Q: The target is a bacterial ArsR family transcriptional regulator: MLNPNNKTHVIRSVMKAIYNLSDEENYSVYDAEDIASYLGLKQKIVDETIAILWDAGFLVECMTREDDGAATYCLTDRAIDLVEMG

The starting nanobody, numbered sequentially like the target, is: QVQLVESGGGSVQAGGSLRLSCAASGTTSSITYYGWFRQAPGKEREGVAALIASVGAPYYADSVKGRFTVSLDNAKNTVYLQMNSLKPEDTALYYCAAATGSYYGSSGRNDFDYWGQGTQVTVSA

Here is the predicted structure of the unmutated complex.
Amino acid sequence: MLNPNNKTHVIRSVMKAIYNLSDEENYSVYDAEDIASYLGLKQKIVDETIAILWDAGFLVECMTREDDGAATYCLTDRAIDLVEMG
Amino acid sequence: QVQLVESGGGSVQAGGSLRLSCAASGTTSSITYYGWFRQAPGKEREGVAALIASVGAPYYADSVKGRFTVSLDNAKNTVYLQMNSLKPEDTALYYCAAATGSYYGSSGRNDFDYWGQGTQVTVSA
């Protein structure tokens, strides 16, 4: 169950969502809005969580989408290890 | 830069407990992520526990979940690994690791910027 006030739970959920949405990293097109829709969270909460994950070295920019210029996100090896750890 | 010093290792019988410490010094405010790793003889190094420094969010390997607890004392810049219900399979050299800032990771595992020298944990049957 996602509680947007539980920062640890939100962080884990966003990281898992990116993992699930990016099964083939070379072709990922999922931006922050897509992640928010996937989780049913407000955009602002996902943006804040992405900033935390970015600062911790868990994210890289996968691509910049041509149609709207939105950045998409993939997990680093560090983050993949954590998601797969448990 | 950052230096990491582990302590608290030793020998204990199965079912026992140990608490490992990892004292960080240097530019510790730049640390974003801590990890505990272990390596048993003849095996590859494996992740045990990890912690996102800014929020204290912990992660655990399935093999230690429920038995080990990672925590951070920001005032002392020290990460702890409380290990309970120890098993002979937990015998290994335990390493503390830290990462700083955002960076593009390599394709390799264990992509931490800094590592300690390790502390030995031996669990006898």

A: All structures and effects described here are a model's predictions, plausible but not measured.

Q: What does Tyr104Phe/Asp111Lys in the nanobody's CDR3 do?

A: The starting design, our initial reference, has no reliable placement on the target, so neither residue has known partners. The candidate ranks worse. It cannot be placed either, so contacts offer no explanation.

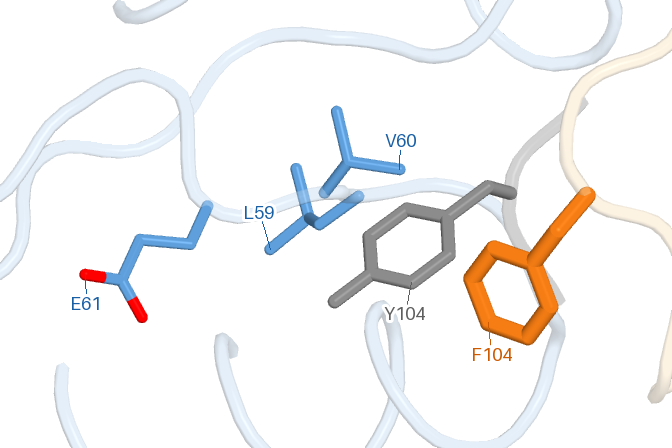
Tyr104Phe near target Leu59, Val60 and Glu61, with old side chains gray, new ones orange and target residues blue. These views use one predicted model apiece and draw its polar contacts as dashes; the discussion ignores those that don't recur across predictions.

Q: And Ile52Ala/Tyr59Ile in CDR2, with Arg109Tyr in CDR3?

A: Again the original contacts are unknown. Predicted affinity is lower, and the nanobody's position remains uncertain.

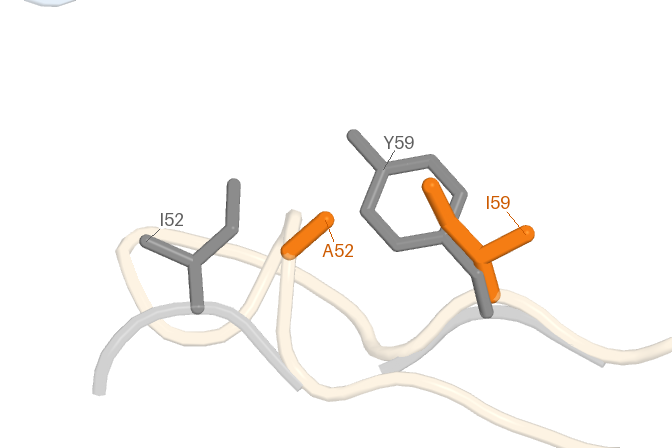
Ile52Ala and Tyr59Ile, with the old binder overlaid on the new pose.

Q: What about Ile52Tyr/Ser106Thr/Ser107Asp?

A: These CDR2 and CDR3 positions have no established partners. This candidate is less likely to bind, by the model, and yields no trustworthy complex. The starting design remains the reference.

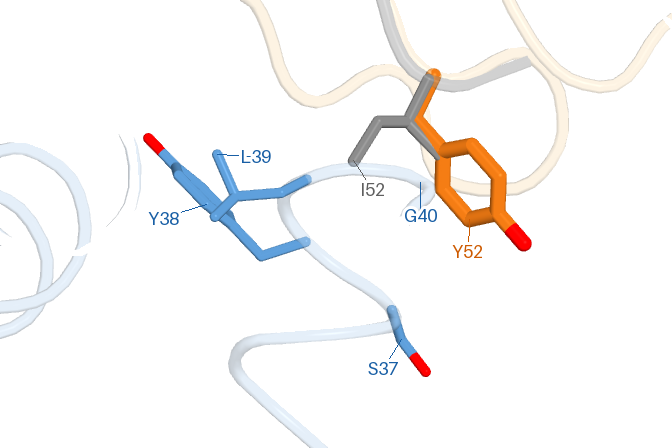
Ile52Tyr near target Tyr38 and Leu39, with the old binder overlaid on the new pose.

Q: How does Pro58Thr/Tyr59Phe fare?

A: These CDR2 neighbors also begin without known contacts. The candidate ranks far better and becomes the reference. A defined pose appears: the backbone of Thr58 hydrogen-bonds to target Arg12, and Phe59 rests against target Arg12, Met15 and Leu82. Replacing proline may free the backbone, and dropping tyrosine's hydroxyl may suit this largely hydrophobic patch, but the two effects cannot be separated.

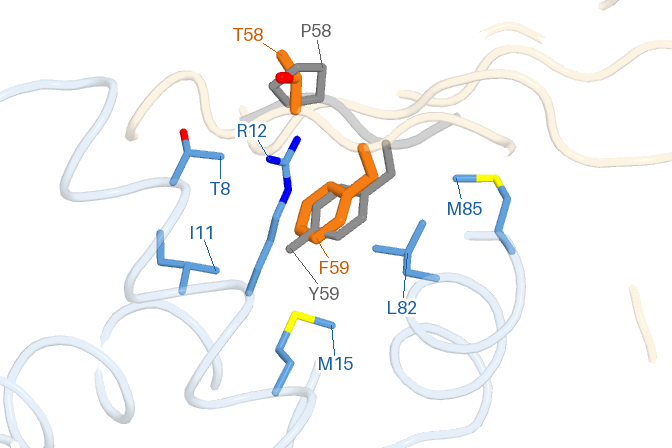
Pro58Thr/Tyr59Phe beside target Arg12, Met15 and Leu82.

Q: What happens with Tyr33Glu/Ser102Arg/Asn110Lys?

A: Tyr33 in CDR1 lies against target Phe58, Arg78 and Leu82. In CDR3, Ser102 grazes target Arg78 and Asn110 has no consistent partner. Predicted affinity is higher, and all three mutations carry forward. Glu33 still meets target Phe58 and forms a salt bridge with Arg78. Arg102 lies along target Trp54 and hydrogen-bonds to its backbone, while Lys110 contacts target Arg78. Charge pairing and longer reach could both contribute.

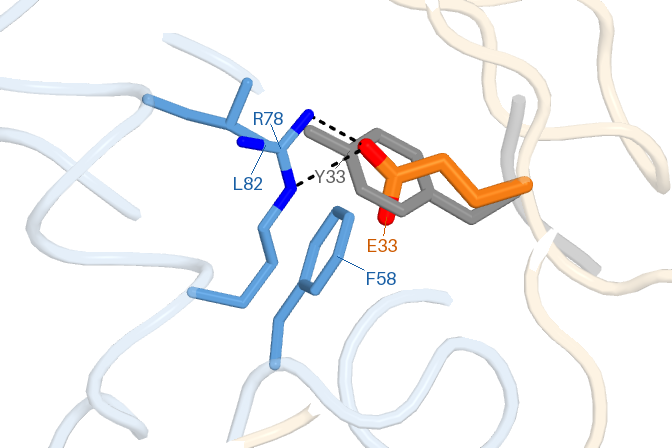
Tyr33Glu beside target Phe58, Arg78 and Leu82.

Q: How about Glu33Ile/Ala50Met?

A: Glu33 holds that salt bridge, and Ala50 in CDR2 lightly brushes target Arg78 and Leu82. The pair is predicted to be strongly deleterious. The pose becomes unreliable, perhaps because isoleucine cannot pair with arginine, or because methionine crowds the interface.

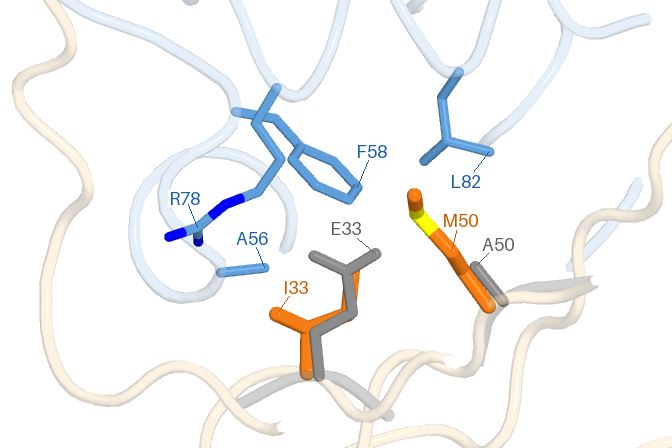
Glu33Ile/Ala50Met near target Phe58, Arg78 and Leu82.

Q: What does Glu33Asp/Ala57Gly/Phe59Leu do?

A: Glu33 pairs with target Arg78, Ala57 in CDR2 touches target Thr8, and Phe59 covers the patch around target Met15. The candidate ranks far worse and has no dependable placement. Every side chain shrinks, which may leave the acid short of its partner and the hydrophobic surface underfilled.

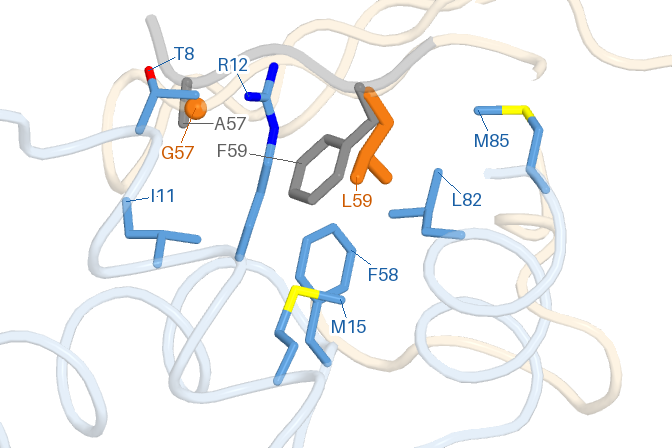
Ala57Gly and Phe59Leu overlaid on the reference pose, near target Thr8, Arg12 and Met15.

Q: And Phe112Met alone?

A: Phe112 in CDR3 sits against target Arg78. The mutation is predicted to be beneficial and joins the reference. Met112 keeps that contact, while binder Tyr103 loses touch with target Val60. A flexible side chain may fit the arginine more comfortably, though the contacts do not explain the gain.

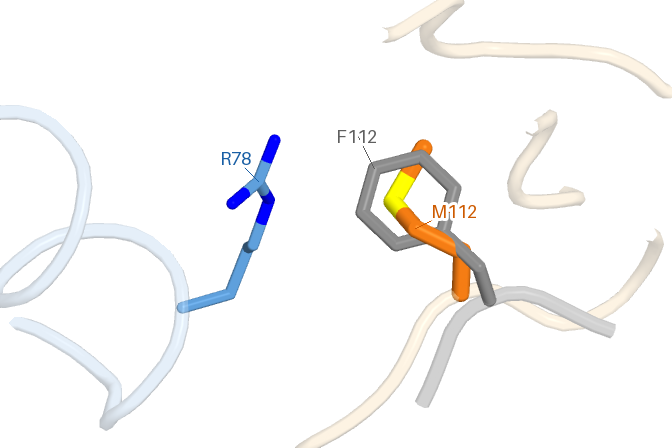
Phe112Met beside target Arg78.

Q: What comes of Glu33Ser/Ser107Asn/Arg109Lys?

A: Glu33 and Arg109 both meet target Arg78, the latter only lightly, and Ser107 skims target Val60, Thr76 and Asp77. Predicted affinity is much lower. Ser33 still touches target Phe58, Asn107 grazes target Asp77, and Lys109 makes a backbone hydrogen bond with Asp77. The missing salt bridge is a plausible cause, though not isolated here.

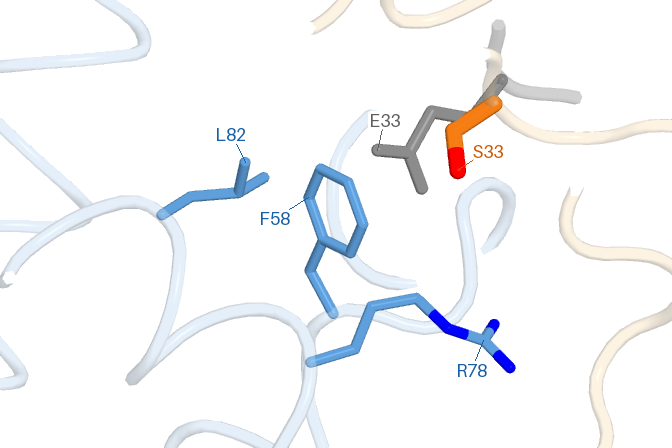
Glu33Ser near target Phe58, Arg78 and Leu82.

Q: What about Glu33Trp/Ala57Thr/Phe59Glu?

A: The reference residues contact target Arg78, Thr8 and the Met15 patch, respectively. By the model, this candidate is far less likely to bind. No convincing pose survives. Trading the salt bridge for a bulky ring and putting a charge against hydrophobic residues could each be costly.

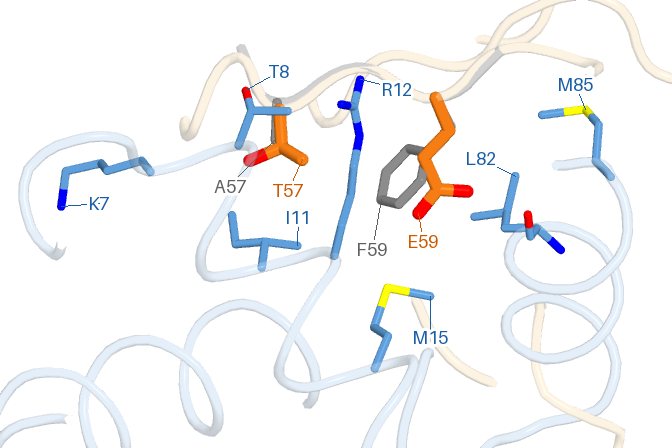
Ala57Thr and Phe59Glu overlaid on the reference pose, near target Thr8, Met15 and Leu82.

Q: How does Ile52Phe/Tyr104Glu compare?

A: The binder's Ile52 nestles against the target's own Ile52 and Phe58, whereas binder Tyr104 has no stable contact. The candidate ranks far worse, and its placement is uncertain. The ring may be too large for the space that isoleucine fills.

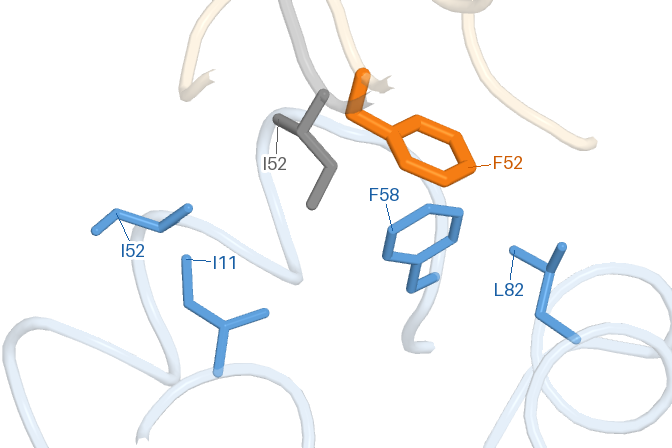
Ile52Phe near target Ile11, Ile52 and Phe58.

Q: And Thr32Val/Gly56Ser/Tyr104Glu?

A: Thr32 in CDR1 brushes target Asp55 and Ala56, Gly56 in CDR2 brushes target Thr8, and Tyr104 has no regular partner. This candidate is more likely to bind, by the model, and becomes the reference. Val32 settles against target Ala56, plausibly because a methyl suits it better than a hydroxyl. Ser56 and Glu104 add no firm contacts, but binder Arg109 gains contacts with target Gly57 and Thr76. Since Glu104 is tolerated here, Phe52 is the likelier cause of the previous loss.

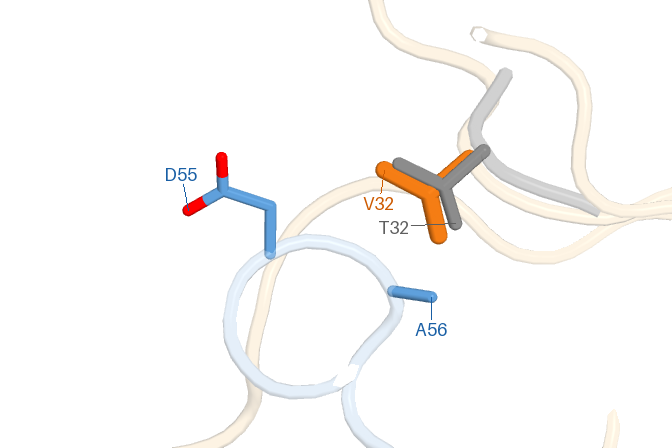
Thr32Val beside target Asp55 and Ala56.

Q: What does Lys110Ser do?

A: Lys110 now lies against target Asp77. The mutation is predicted to be neutral, and the reference stays. Ser110 keeps the contact, although binder Arg109 loses its touch on target Gly57 and a backbone hydrogen bond to Asp77. The lysine's charge seems dispensable.

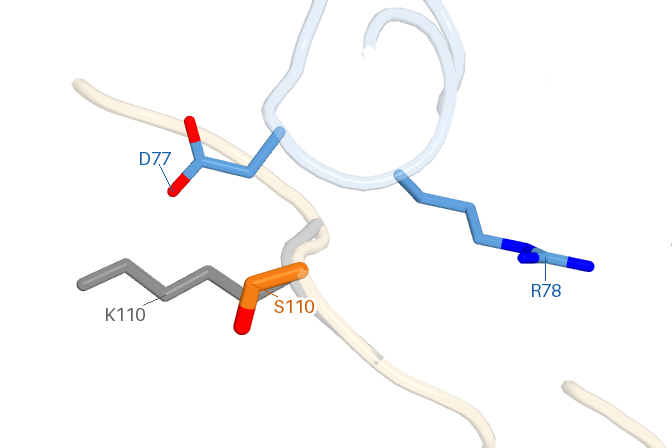
Lys110Ser near target Asp77 and Arg78.

Q: And Glu33Asn alone?

A: Glu33 touches target Phe58 and pairs with Arg78. Predicted affinity is lower. Asn33 retains the Phe58 contact and hydrogen-bonds to target Arg78 and the Ala56 backbone, while binder Arg109 loses contacts with target Ala56, Gly57 and Thr76. Neutral hydrogen bonds apparently do not make up for the charge pair, even with some new contacts elsewhere.

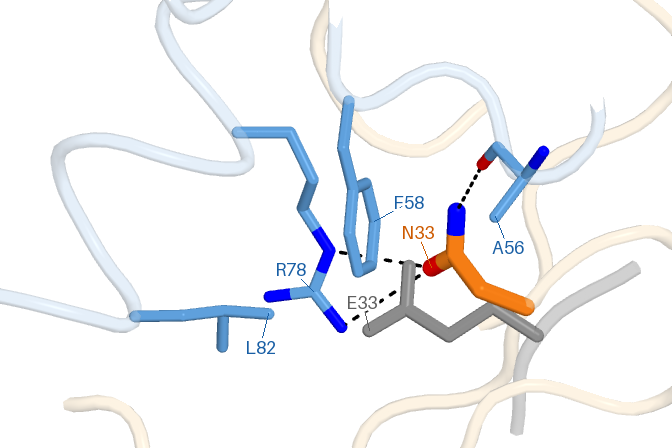
Glu33Asn beside target Ala56, Phe58 and Arg78.

Q: What happens with Val32Asp/Gly108Lys?

A: Val32 rests on target Ala56, and Gly108 in CDR3 skims target Val60 and Thr76. Together the mutations are predicted to be strongly deleterious. Asp32 still meets Ala56, Lys108 only grazes target Asp77, Arg78 and Asp81, and binder Ile52 and Phe59 each lose a hydrophobic contact. An acid near target Asp55 may be repelled, or the loop may need glycine's flexibility.

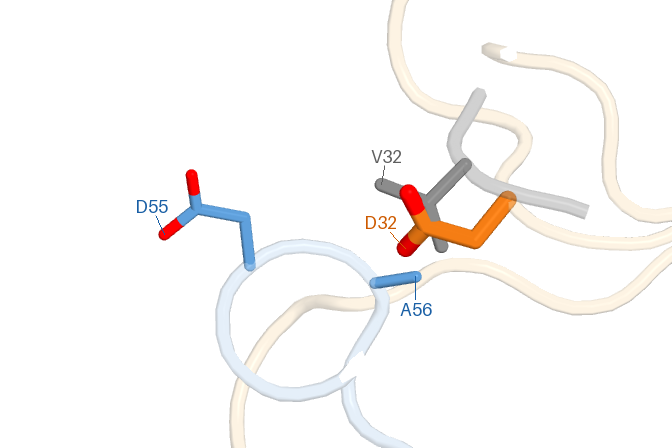
Val32Asp beside target Asp55 and Ala56.

Q: How about Ile52Thr/Val55Ile/Arg102Asn?

A: In CDR2, Ile52 contacts target Ile52 and Phe58, and Val55 contacts target Lys7 and Ile52. Arg102 hydrogen-bonds to the backbone of target Trp54 and Leu59. The candidate ranks far worse. The pose shifts: Thr52 keeps only target Phe58, Ile55 trades target Lys7 for Phe58, and Asn102 has no lasting partner. Poorer hydrophobic fit and the loss of arginine's reach may both matter.

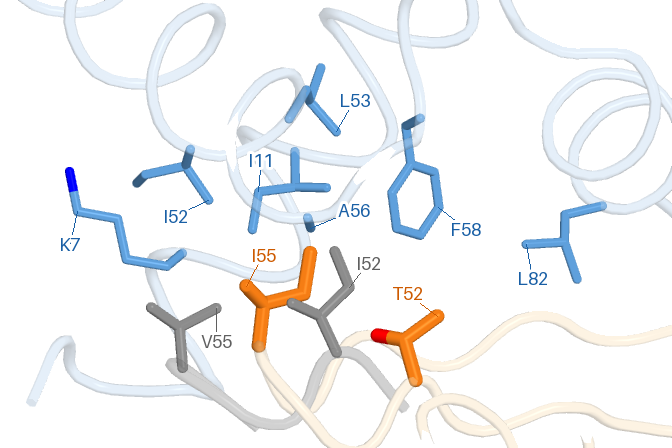
Ile52Thr and Val55Ile near target Lys7, Ile52 and Phe58.

Q: What does Ser107Thr do?

A: Ser107 makes only glancing contact with target Val60, Thr76 and Asp77. Predicted affinity is essentially unchanged, so the reference keeps serine. Thr107 just brushes Val60 and Thr76, suggesting that an extra methyl matters little at this edge.

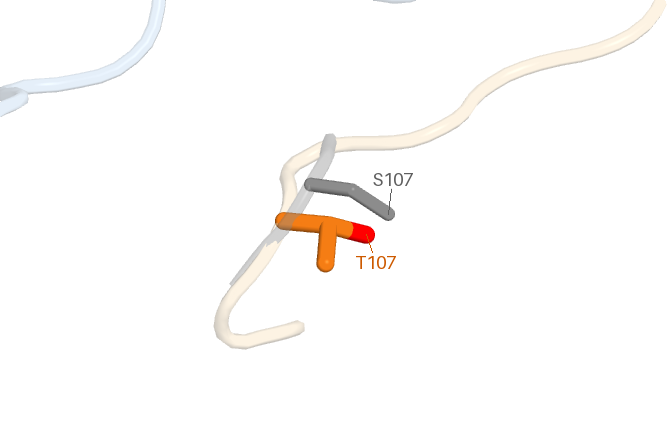
Ser107Thr, with no target residue close enough to draw.

Q: And Ser54Leu/Phe59Val?

A: Ser54 in CDR2 grazes target Ile52, while Phe59 spans target Arg12, Met15, Phe58 and Leu82. The model makes this candidate much less likely to bind. It cannot be placed reliably. Valine may be too small for the patch, though leucine could also crowd position 54.

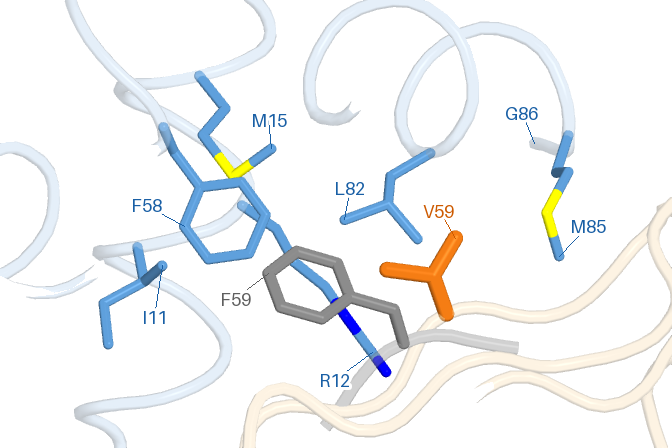
Phe59Val near target Arg12, Met15, Phe58 and Leu82.

Q: What about Phe59Ile alone?

A: Phe59 fills that same patch, and the candidate replacing it ranks worse. Ile59 keeps target Arg12, Met15 and Leu82 and adds Met85, but misses Phe58. Binder Thr58 also loses its hydrogen bonds to target Arg12, gaining one to Thr8. Hydrophobicity alone seems insufficient, and the ring's shape probably matters.

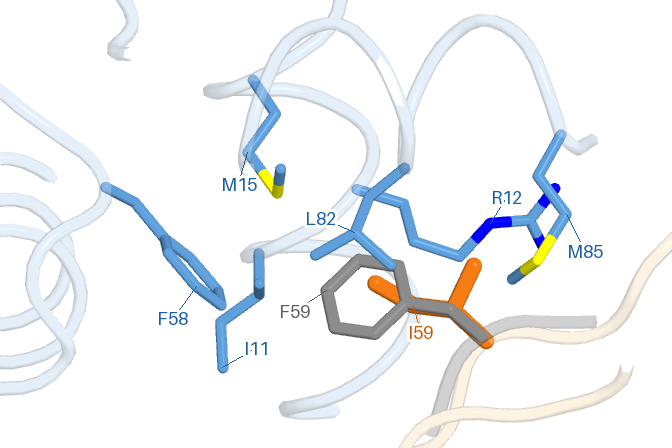
Phe59Ile near target Arg12, Met15, Leu82 and Met85.

Q: Which design is best overall?

A: The one carrying Thr32Val/Tyr33Glu/Gly56Ser/Pro58Thr/Tyr59Phe/Ser102Arg/Tyr104Glu/Asn110Lys/Phe112Met ranks far better than the start and has a confidently predicted interface. Its sequence is: QVQLVESGGGSVQAGGSLRLSCAASGTTSSIVEYGWFRQAPGKEREGVAALIASVSATFYADSVKGRFTVSLDNAKNTVYLQMNSLKPEDTALYYCAAATGRYEGSSGRKDMDYWGQGTQVTVSA

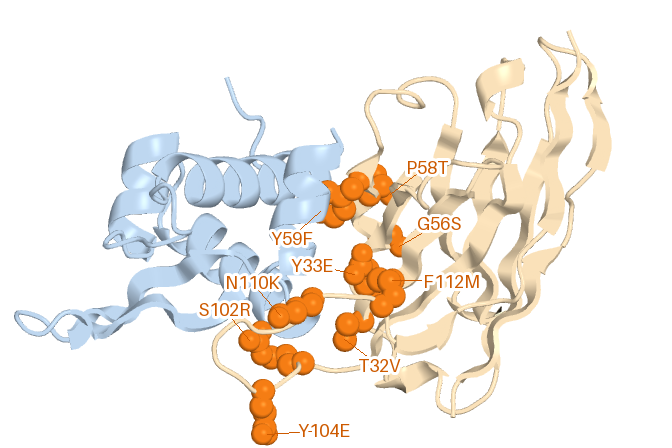
The final complex, with the target pale blue, the binder pale orange and changed side chains as orange spheres.

Q: What does this target want from a binder?

A: The predictions favor phenylalanine at binder position 59, against target Arg12, Met15, Phe58 and Leu82, and glutamate at 33, paired with target Arg78. Single mutations support both choices.

Less directly, they favor compact hydrophobic side chains at binder 32, 52 and 55, facing target Ala56, Phe58 and Ile52. Polar contacts come from binder Thr58 to target Arg12, Arg102 to the backbone of target Trp54 and Leu59, and Arg109 along target Thr76 to Arg78. Binder Met112 is preferred to phenylalanine beside target Arg78, and framework residues Ala61, Asp62 and Lys65 meet target Met85 and Gly86. Binder positions 107 and 110 tolerate the small polar replacements tried.

The predictions argue against removing the charge at binder 33 or the ring at 59. On the weaker evidence of combined mutations, they also disfavor an acid at 32, a bulky or polar residue at 52, and a short side chain at 102.